Designing a minibinder against FosB

The target is the metallothiol transferase FosB of Staphylococcus epidermidis, an enzyme that inactivates the antibiotic fosfomycin. The site spans two helices, a loop and a strand, and combines tryptophans with several acidic side chains.

Target sequence: MIKGINHITYSVSNIAKSIEFYRDILGADILVEGETSAYFNLGGIWLALNEEKNIPRSEIKYSYTHIAFTISDNDFEDWYIWLKENEVNILEGRDRDIRDKKSIYFTDLDGHKLELHTGSLEDRLSYYKEAKPHMNFYI

Starting binder, 69 residues: MLIKTIPVRVNGRLRFATVFYRSDDRAEFEERMRQIEELGGEAALEALLRLAAERPPDSKSASIEVKLN

All structures and changes in binding described here are computed, not measured. Each mutant is made from the baseline, the best design so far, and compared with it. Substitutions are always in the binder and are carried forward only where stated.

1. Q: Phe16 rests against target Ile25, Leu26, Gly27, Trp79 and Trp82, Lys67 lies near the like-charged target Arg23, and Asn69 touches target Asp24. What do p.Phe16Met, p.Lys67His and p.Asn69Arg do? A: The mutant is predicted to bind worse. Met16 still reaches both tryptophans, His67 has no steady partner, and Arg69 gains a salt bridge to target Asp24 and a hydrogen bond to target Asn86. These gains may not offset losing the aromatic ring, a Thr5 hydrogen bond and Arg15 packing.

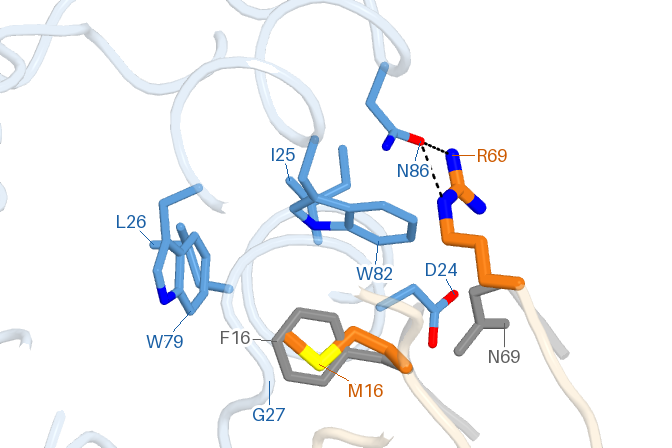
p.Phe16Met and p.Asn69Arg near target Asp24, Trp79 and Trp82, with old side chains gray, new ones orange and target residues blue. Throughout, dashed lines are the polar contacts of just the one model drawn; some don't hold up in repeat predictions, and the text doesn't count them.

2. Q: Arg15, on the second strand, lies against target Trp82. How does p.Arg15Met fare? A: It is predicted to be severely damaging. No reliable pose emerges, so a role for the lost positive charge is only an inference.

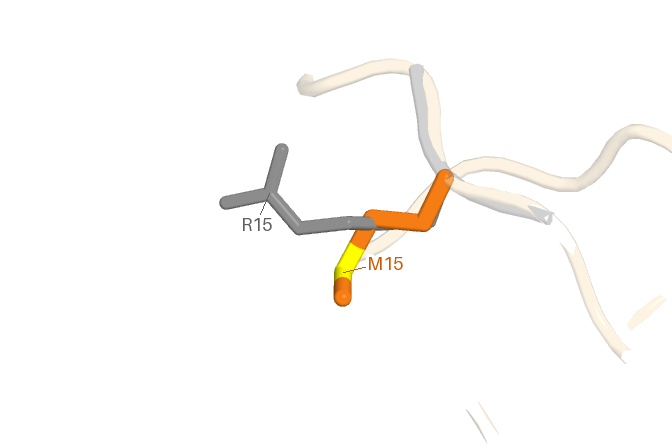
p.Arg15Met, with the baseline superimposed on the mutant.

3. Q: Arg9, on the first strand, forms salt bridges with target Asp75 and Asp78, while Asn69 touches target Asp24. What follows from p.Arg9His and p.Asn69Leu? A: The pair is computed to be unfavorable. The binder's placement is uncertain, but histidine, shorter and mostly neutral, probably replaces those bridges poorly.

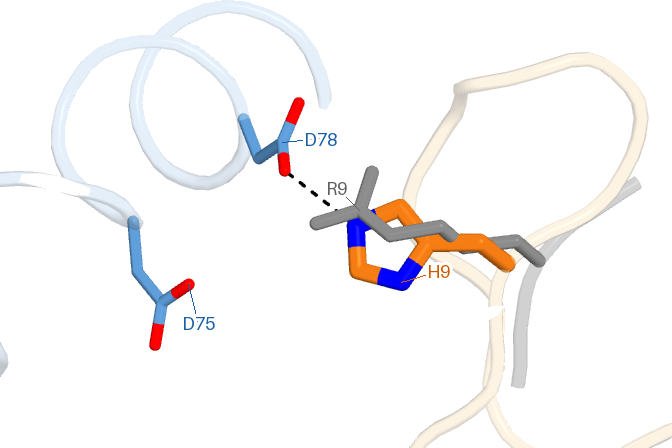
p.Arg9His with target Asp75 and Asp78.

4. Q: What if p.Arg9His, p.Phe16Asn and p.Asn69Lys alter the contacts with the target's aspartate pair, tryptophans and Asp24 together? A: Predicted binding is worse. The binder sits differently, with His9 disengaged, Asn16 hydrogen-bonded to target Glu85, and Lys69 against target Glu85 and Asn86. Removing both a charged and an aromatic anchor may explain the shift.

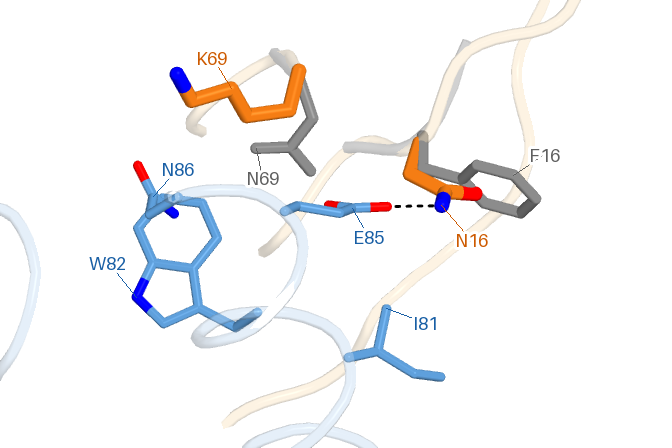
p.Phe16Asn and p.Asn69Lys near target Glu85 and Asn86, with the baseline superimposed.

5. Q: Strand residues Phe20, Tyr21 and Ile64 make no steady target contact. What comes of p.Phe20Tyr, p.Tyr21Phe and p.Ile64Met? A: The mutant is slightly superior by the score and becomes the baseline. Tyr20 grazes target Arg23 and the others remain uninvolved, so the contacts explain little.

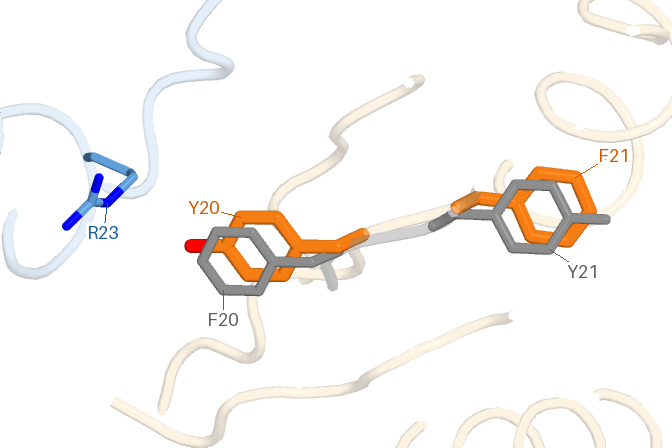
p.Phe20Tyr and p.Tyr21Phe with target Arg23.

6. Q: Arg32 and Glu37, in the first helix, also lack steady target partners. How do p.Arg32Gln and p.Glu37Arg fare? A: They are predicted to stabilize the complex greatly, and both are kept. Arg37 forms a salt bridge with target Asp29, Lys4 gives up its own, and Gln32 stays off the interface. Reversing a negative charge near an aspartate is the likely benefit, though neither substitution is tested alone.

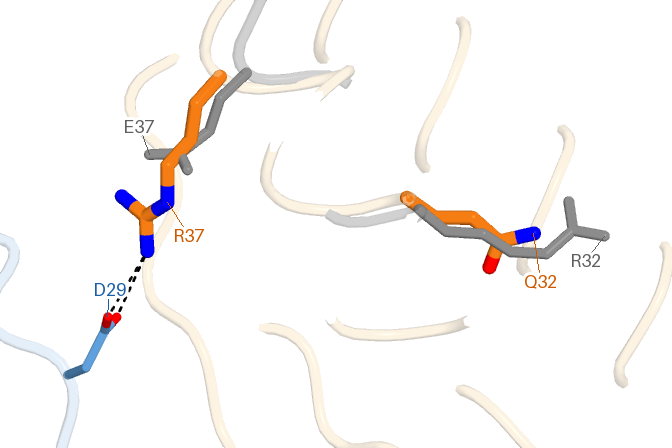
p.Glu37Arg and p.Arg32Gln with target Asp29.

7. Q: Loop residue Ala62 has no lasting target contact. What does p.Ala62Gly do? A: It is predicted to be tolerated, with little change, and the baseline stands. Gly62 remains uninvolved. Elsewhere, Arg13 pairs with target Asp78 and Thr18 hydrogen-bonds to target Asp24, while Leu14 leaves target Trp82, changes that may cancel out.

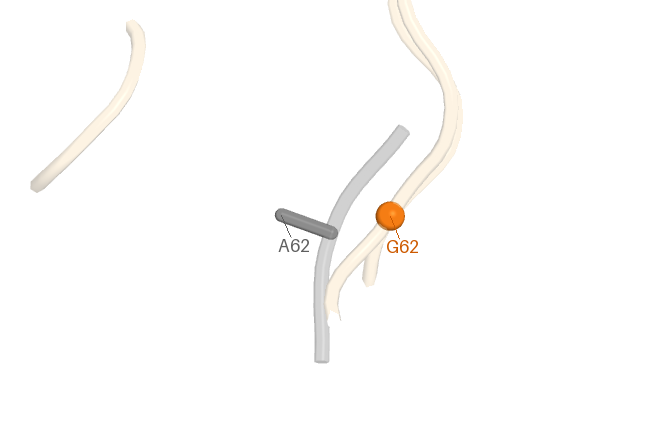
p.Ala62Gly in close-up.

8. Q: Arg9 bridges target Asp75 and Asp78, whereas loop residue Asn11 has no steady partner. What about p.Arg9Asn with p.Asn11Gly? A: The mutant is predicted to bind far worse and cannot be placed reliably. Asparagine cannot supply salt bridges, and glycine may also loosen the loop.

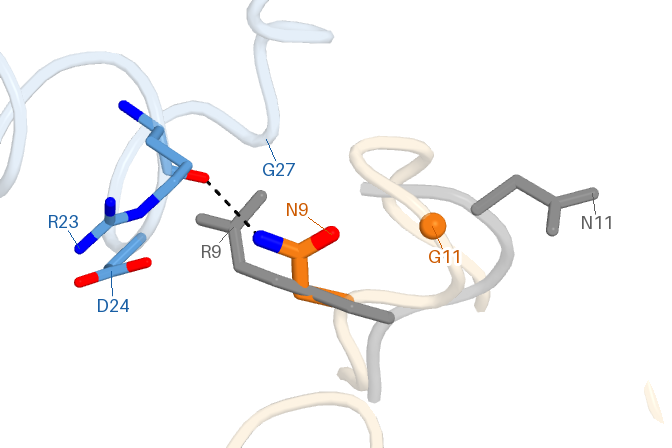
p.Arg9Asn and p.Asn11Gly near target Arg23, Asp24 and Gly27, with the baseline superimposed.

9. Q: On the first strand, Ile3 touches target Ile30, while Thr5 touches target Gly27 and hydrogen-bonds to target Ala28 and Asp29. What do p.Ile3His and p.Thr5Met bring? A: The mutant is about equal by the score and is not adopted. In a different pose, His3 makes a backbone hydrogen bond with target Arg23, and Met5 meets target Asp24, Gly27, Trp79 and Trp82. Covering the tryptophans with methionine may compensate for the former contacts.

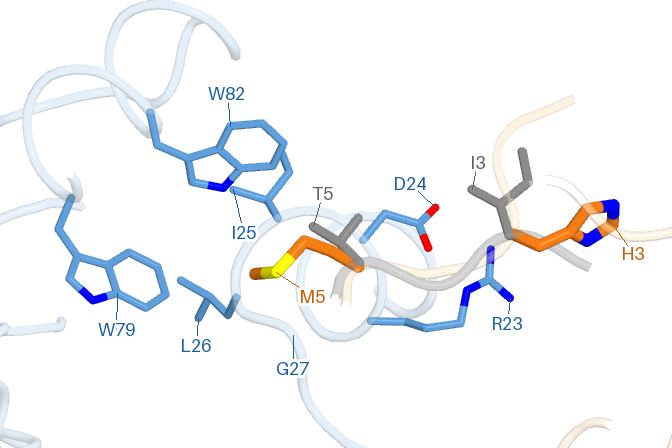
p.Thr5Met and p.Ile3His near target Arg23, Trp79 and Trp82, with the baseline superimposed.

10. Q: Thr18, on the second strand, brushes target Arg23 and Asp24, and Asn69 touches the same aspartate. How do p.Thr18Trp and p.Asn69Tyr fare? A: They are computed to be highly unfavorable, leaving no dependable pose. Two bulky rings may fit poorly against this charged patch.

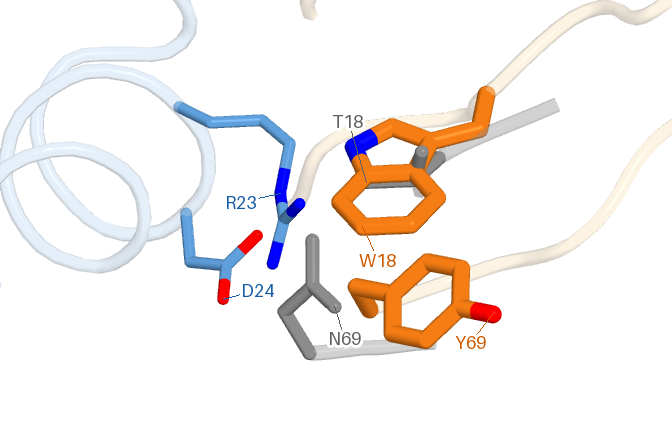
p.Thr18Trp and p.Asn69Tyr with target Arg23 and Asp24.

11. Q: Phe16 now contacts target Gly27, Trp79 and Trp82, while Thr18 skims target Arg23 and Asp24. What results from p.Phe16Tyr and p.Thr18Arg? A: Strong destabilization is predicted, and the binding geometry is unresolved. The added hydroxyl may be costly to bury, or Arg18 may repel target Arg23.

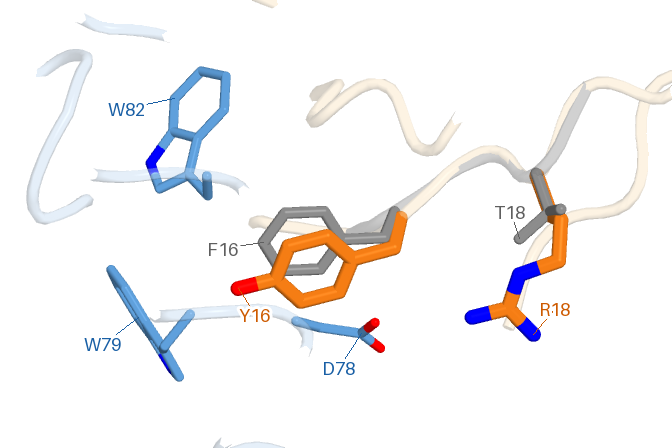
p.Phe16Tyr and p.Thr18Arg near target Asp78, Trp79 and Trp82, with the baseline superimposed.

12. Q: Lys4 grazes target Asp29, Leu14 nestles against target Asp78, Trp79 and Trp82, and Asn69 meets target Asp24. What about p.Lys4His, p.Leu14Met and p.Asn69Tyr? A: The mutant is far inferior by the score. All three positions keep their partners, and Phe16 adds target Leu26. However, Thr5 loses its hydrogen bond to target Ala28 and Arg15 leaves target Trp82, which may explain part of the drop.

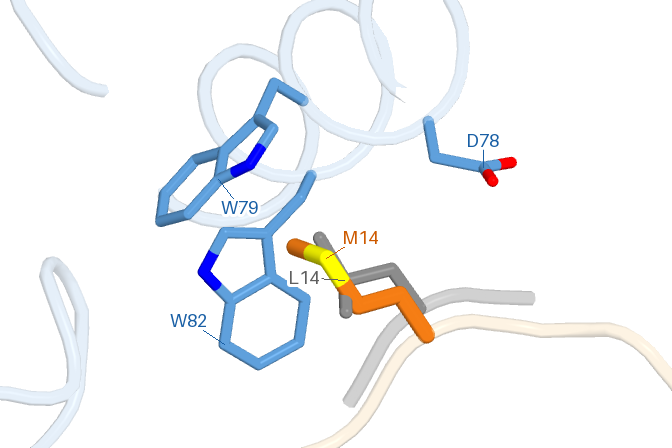
p.Leu14Met with target Asp78, Trp79 and Trp82.

13. Q: Arg15 leans on target Trp82. What does p.Arg15Lys do? A: Predicted binding is essentially unchanged, and the baseline stays. Lys15 retains the tryptophan contact, and Lys4 regains its salt bridge to target Asp29. Set beside the methionine mutant, this suggests that position 15 needs positive charge and that length alone is insufficient.

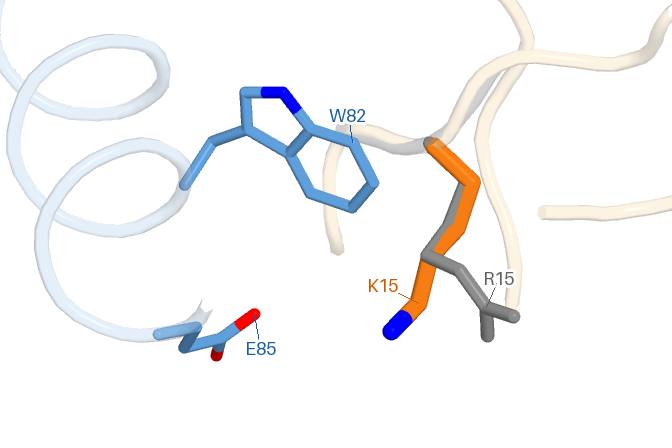
p.Arg15Lys with target Trp82 and Glu85.

14. Q: The binder's Ser23 sits in a loop without steady target contact. How does p.Ser23Gly fare? A: It is predicted to be advantageous and joins the baseline. Gly23 has no steady partner either, so contacts do not explain the gain. Glycine might ease the turn of the backbone.

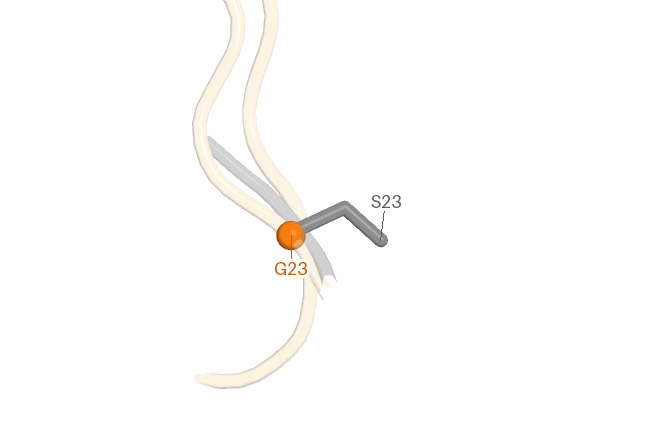
p.Ser23Gly in close-up.

15. Q: Ile3 touches target Ile30, Arg9 bridges target Asp75 and Asp78, and Arg15 now pairs with target Glu85 while resting on target Trp82. What follows from p.Ile3Asn, p.Arg9Asn and p.Arg15Ile? A: The set is predicted to be very damaging, with no trustworthy pose. Removing two positive charges facing an acidic helix is a plausible cause, although Asn3 may contribute.

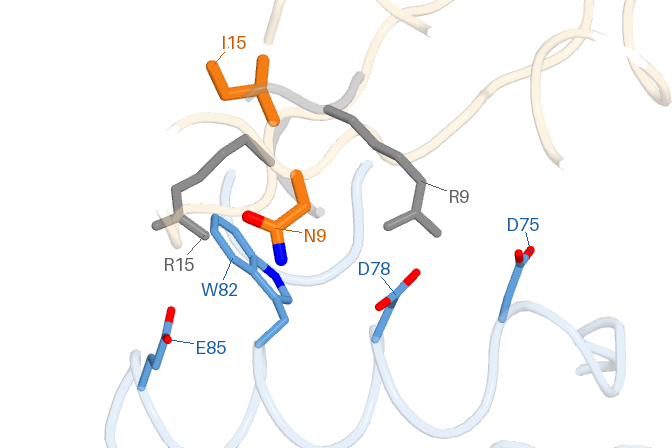
p.Arg9Asn and p.Arg15Ile with target Asp75, Asp78, Trp82 and Glu85.

16. Q: Lys4 and Arg37 both form salt bridges with target Asp29, while Glu46, in the second helix, has no steady partner. What do p.Lys4Arg, p.Arg37Ser and p.Glu46Ala do? A: The mutant is predicted to bind worse. Arg4 merely touches the aspartate, Ser37 and Ala46 are disengaged, and Lys67 approaches the like-charged target Arg23. The lost bridges probably matter.

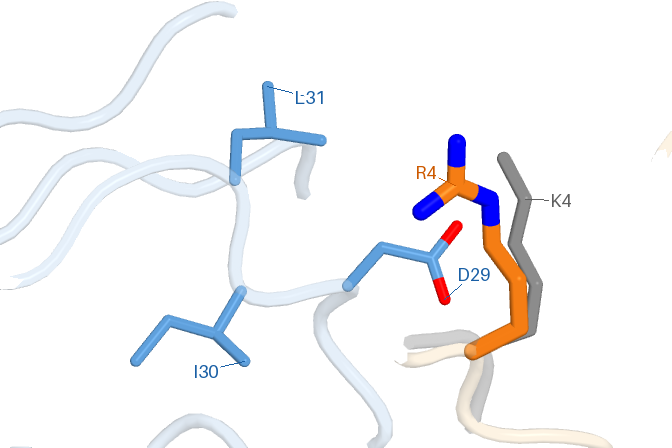
p.Lys4Arg with target Asp29, Ile30 and Leu31.

17. Q: Lys4 pairs with target Asp29, Phe16 covers the target tryptophans, and Asn69 adjoins target Asp24. What comes of p.Lys4Arg, p.Phe16Tyr and p.Asn69Asp? A: The combination is computed to be strongly unfavorable, and its placement is uncertain. Asp69 may repel target Asp24. Tyr16 is again a suspect, but is never tested alone.

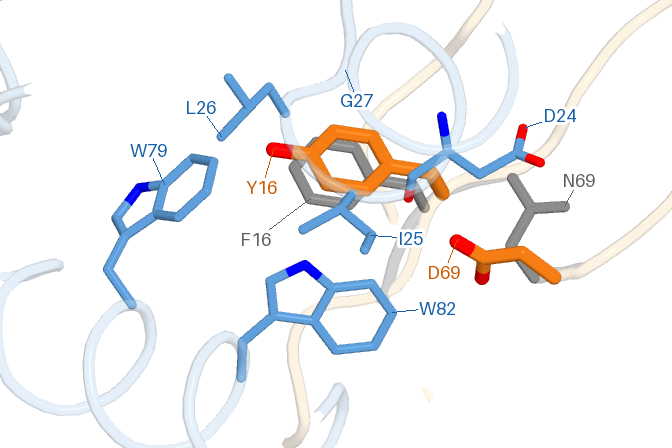
p.Phe16Tyr and p.Asn69Asp with target Asp24, Gly27, Trp79 and Trp82.

18. Q: Thr5 touches target Gly27 and hydrogen-bonds to target Ala28 and Asp29. How does p.Thr5Gln fare? A: It is predicted to destabilize the complex. Gln5 touches target Arg23, Gly27 and Ala28 and keeps the backbone bond to Asp29, but loses the bond to Ala28. Arg15 and Asn69 also lose packing. Threonine's short hydroxyl-bearing side chain probably suits this close approach better.

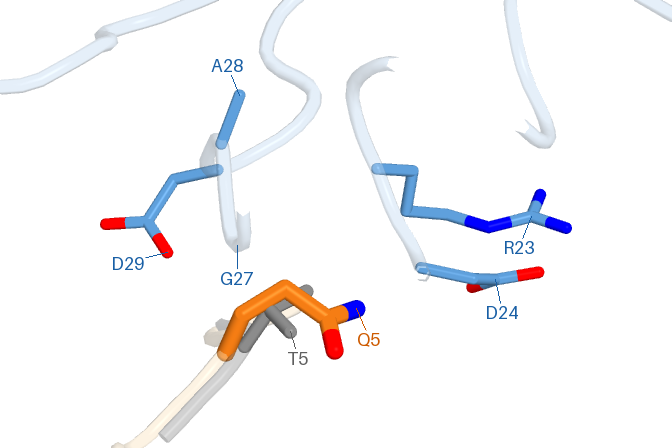
p.Thr5Gln with target Arg23, Gly27, Ala28 and Asp29.

19. Q: Arg37 bridges target Asp29, while Tyr20 and Glu46 have no steady partners. What about p.Tyr20Phe, p.Arg37Ser and p.Glu46Ala? A: Predicted binding is far worse. None of the new residues engages the target steadily. Phe16 adds target Ile25, and Lys67 pairs with target Asp24 but nears target Arg23. Losing the Arg37 bridge again seems important, though p.Glu46Ala accompanies it both times.

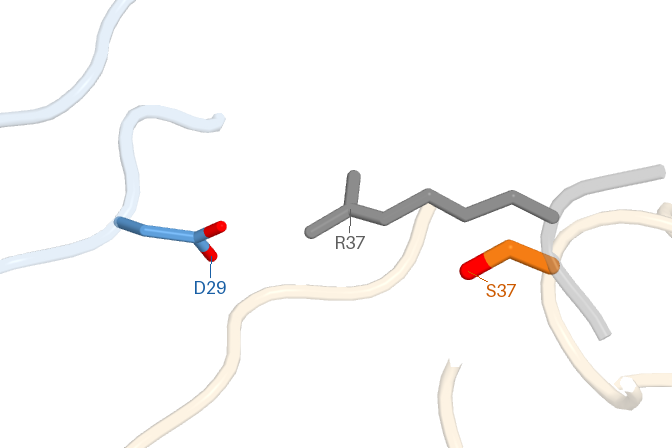
p.Arg37Ser with target Asp29.

The best design is mutant 14, which is predicted to bind far better than the start, with a confidently modelled interface. It carries p.Phe20Tyr, p.Tyr21Phe, p.Ser23Gly, p.Arg32Gln, p.Glu37Arg and p.Ile64Met.

Final sequence: MLIKTIPVRVNGRLRFATVYFRGDDRAEFEEQMRQIRELGGEAALEALLRLAAERPPDSKSASMEVKLN

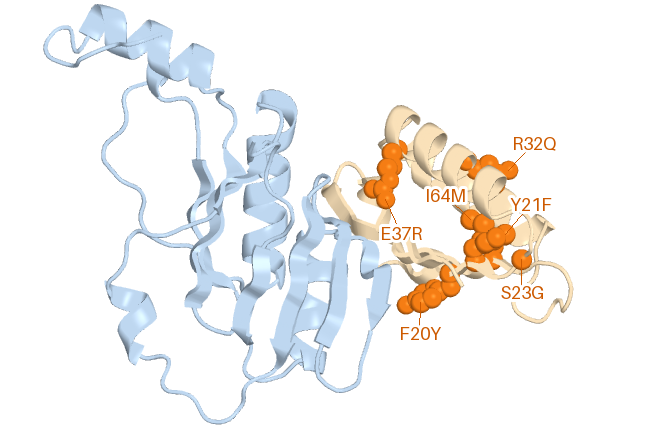
The final complex, with the target pale blue, the binder pale orange and side chains that differ from the start as orange spheres.

The predictions favor a hydrophobic center surrounded by positive charge. Binder Leu14 and Phe16 cover target Trp79 and Trp82. Around them, Arg9 pairs with target Asp75 and Asp78, arginine or lysine at position 15 lies against target Trp82, and Arg37 joins Lys4 at target Asp29. In this pose, Thr5 supplies hydrogen bonds to target Ala28 and Asp29, and a modest, neutral Asn69 sits beside target Asp24. Off the interface, glycine is favored at binder position 23.

The predictions disfavor removing positive charge at binder positions 9, 15 or 37, replacing Phe16, putting glutamine at position 5, or crowding target Arg23 and Asp24 with bulky residues at positions 18 and 69. Of these warnings, only those for positions 5 and 15 rest on single substitutions, and the rest are inferred from combinations.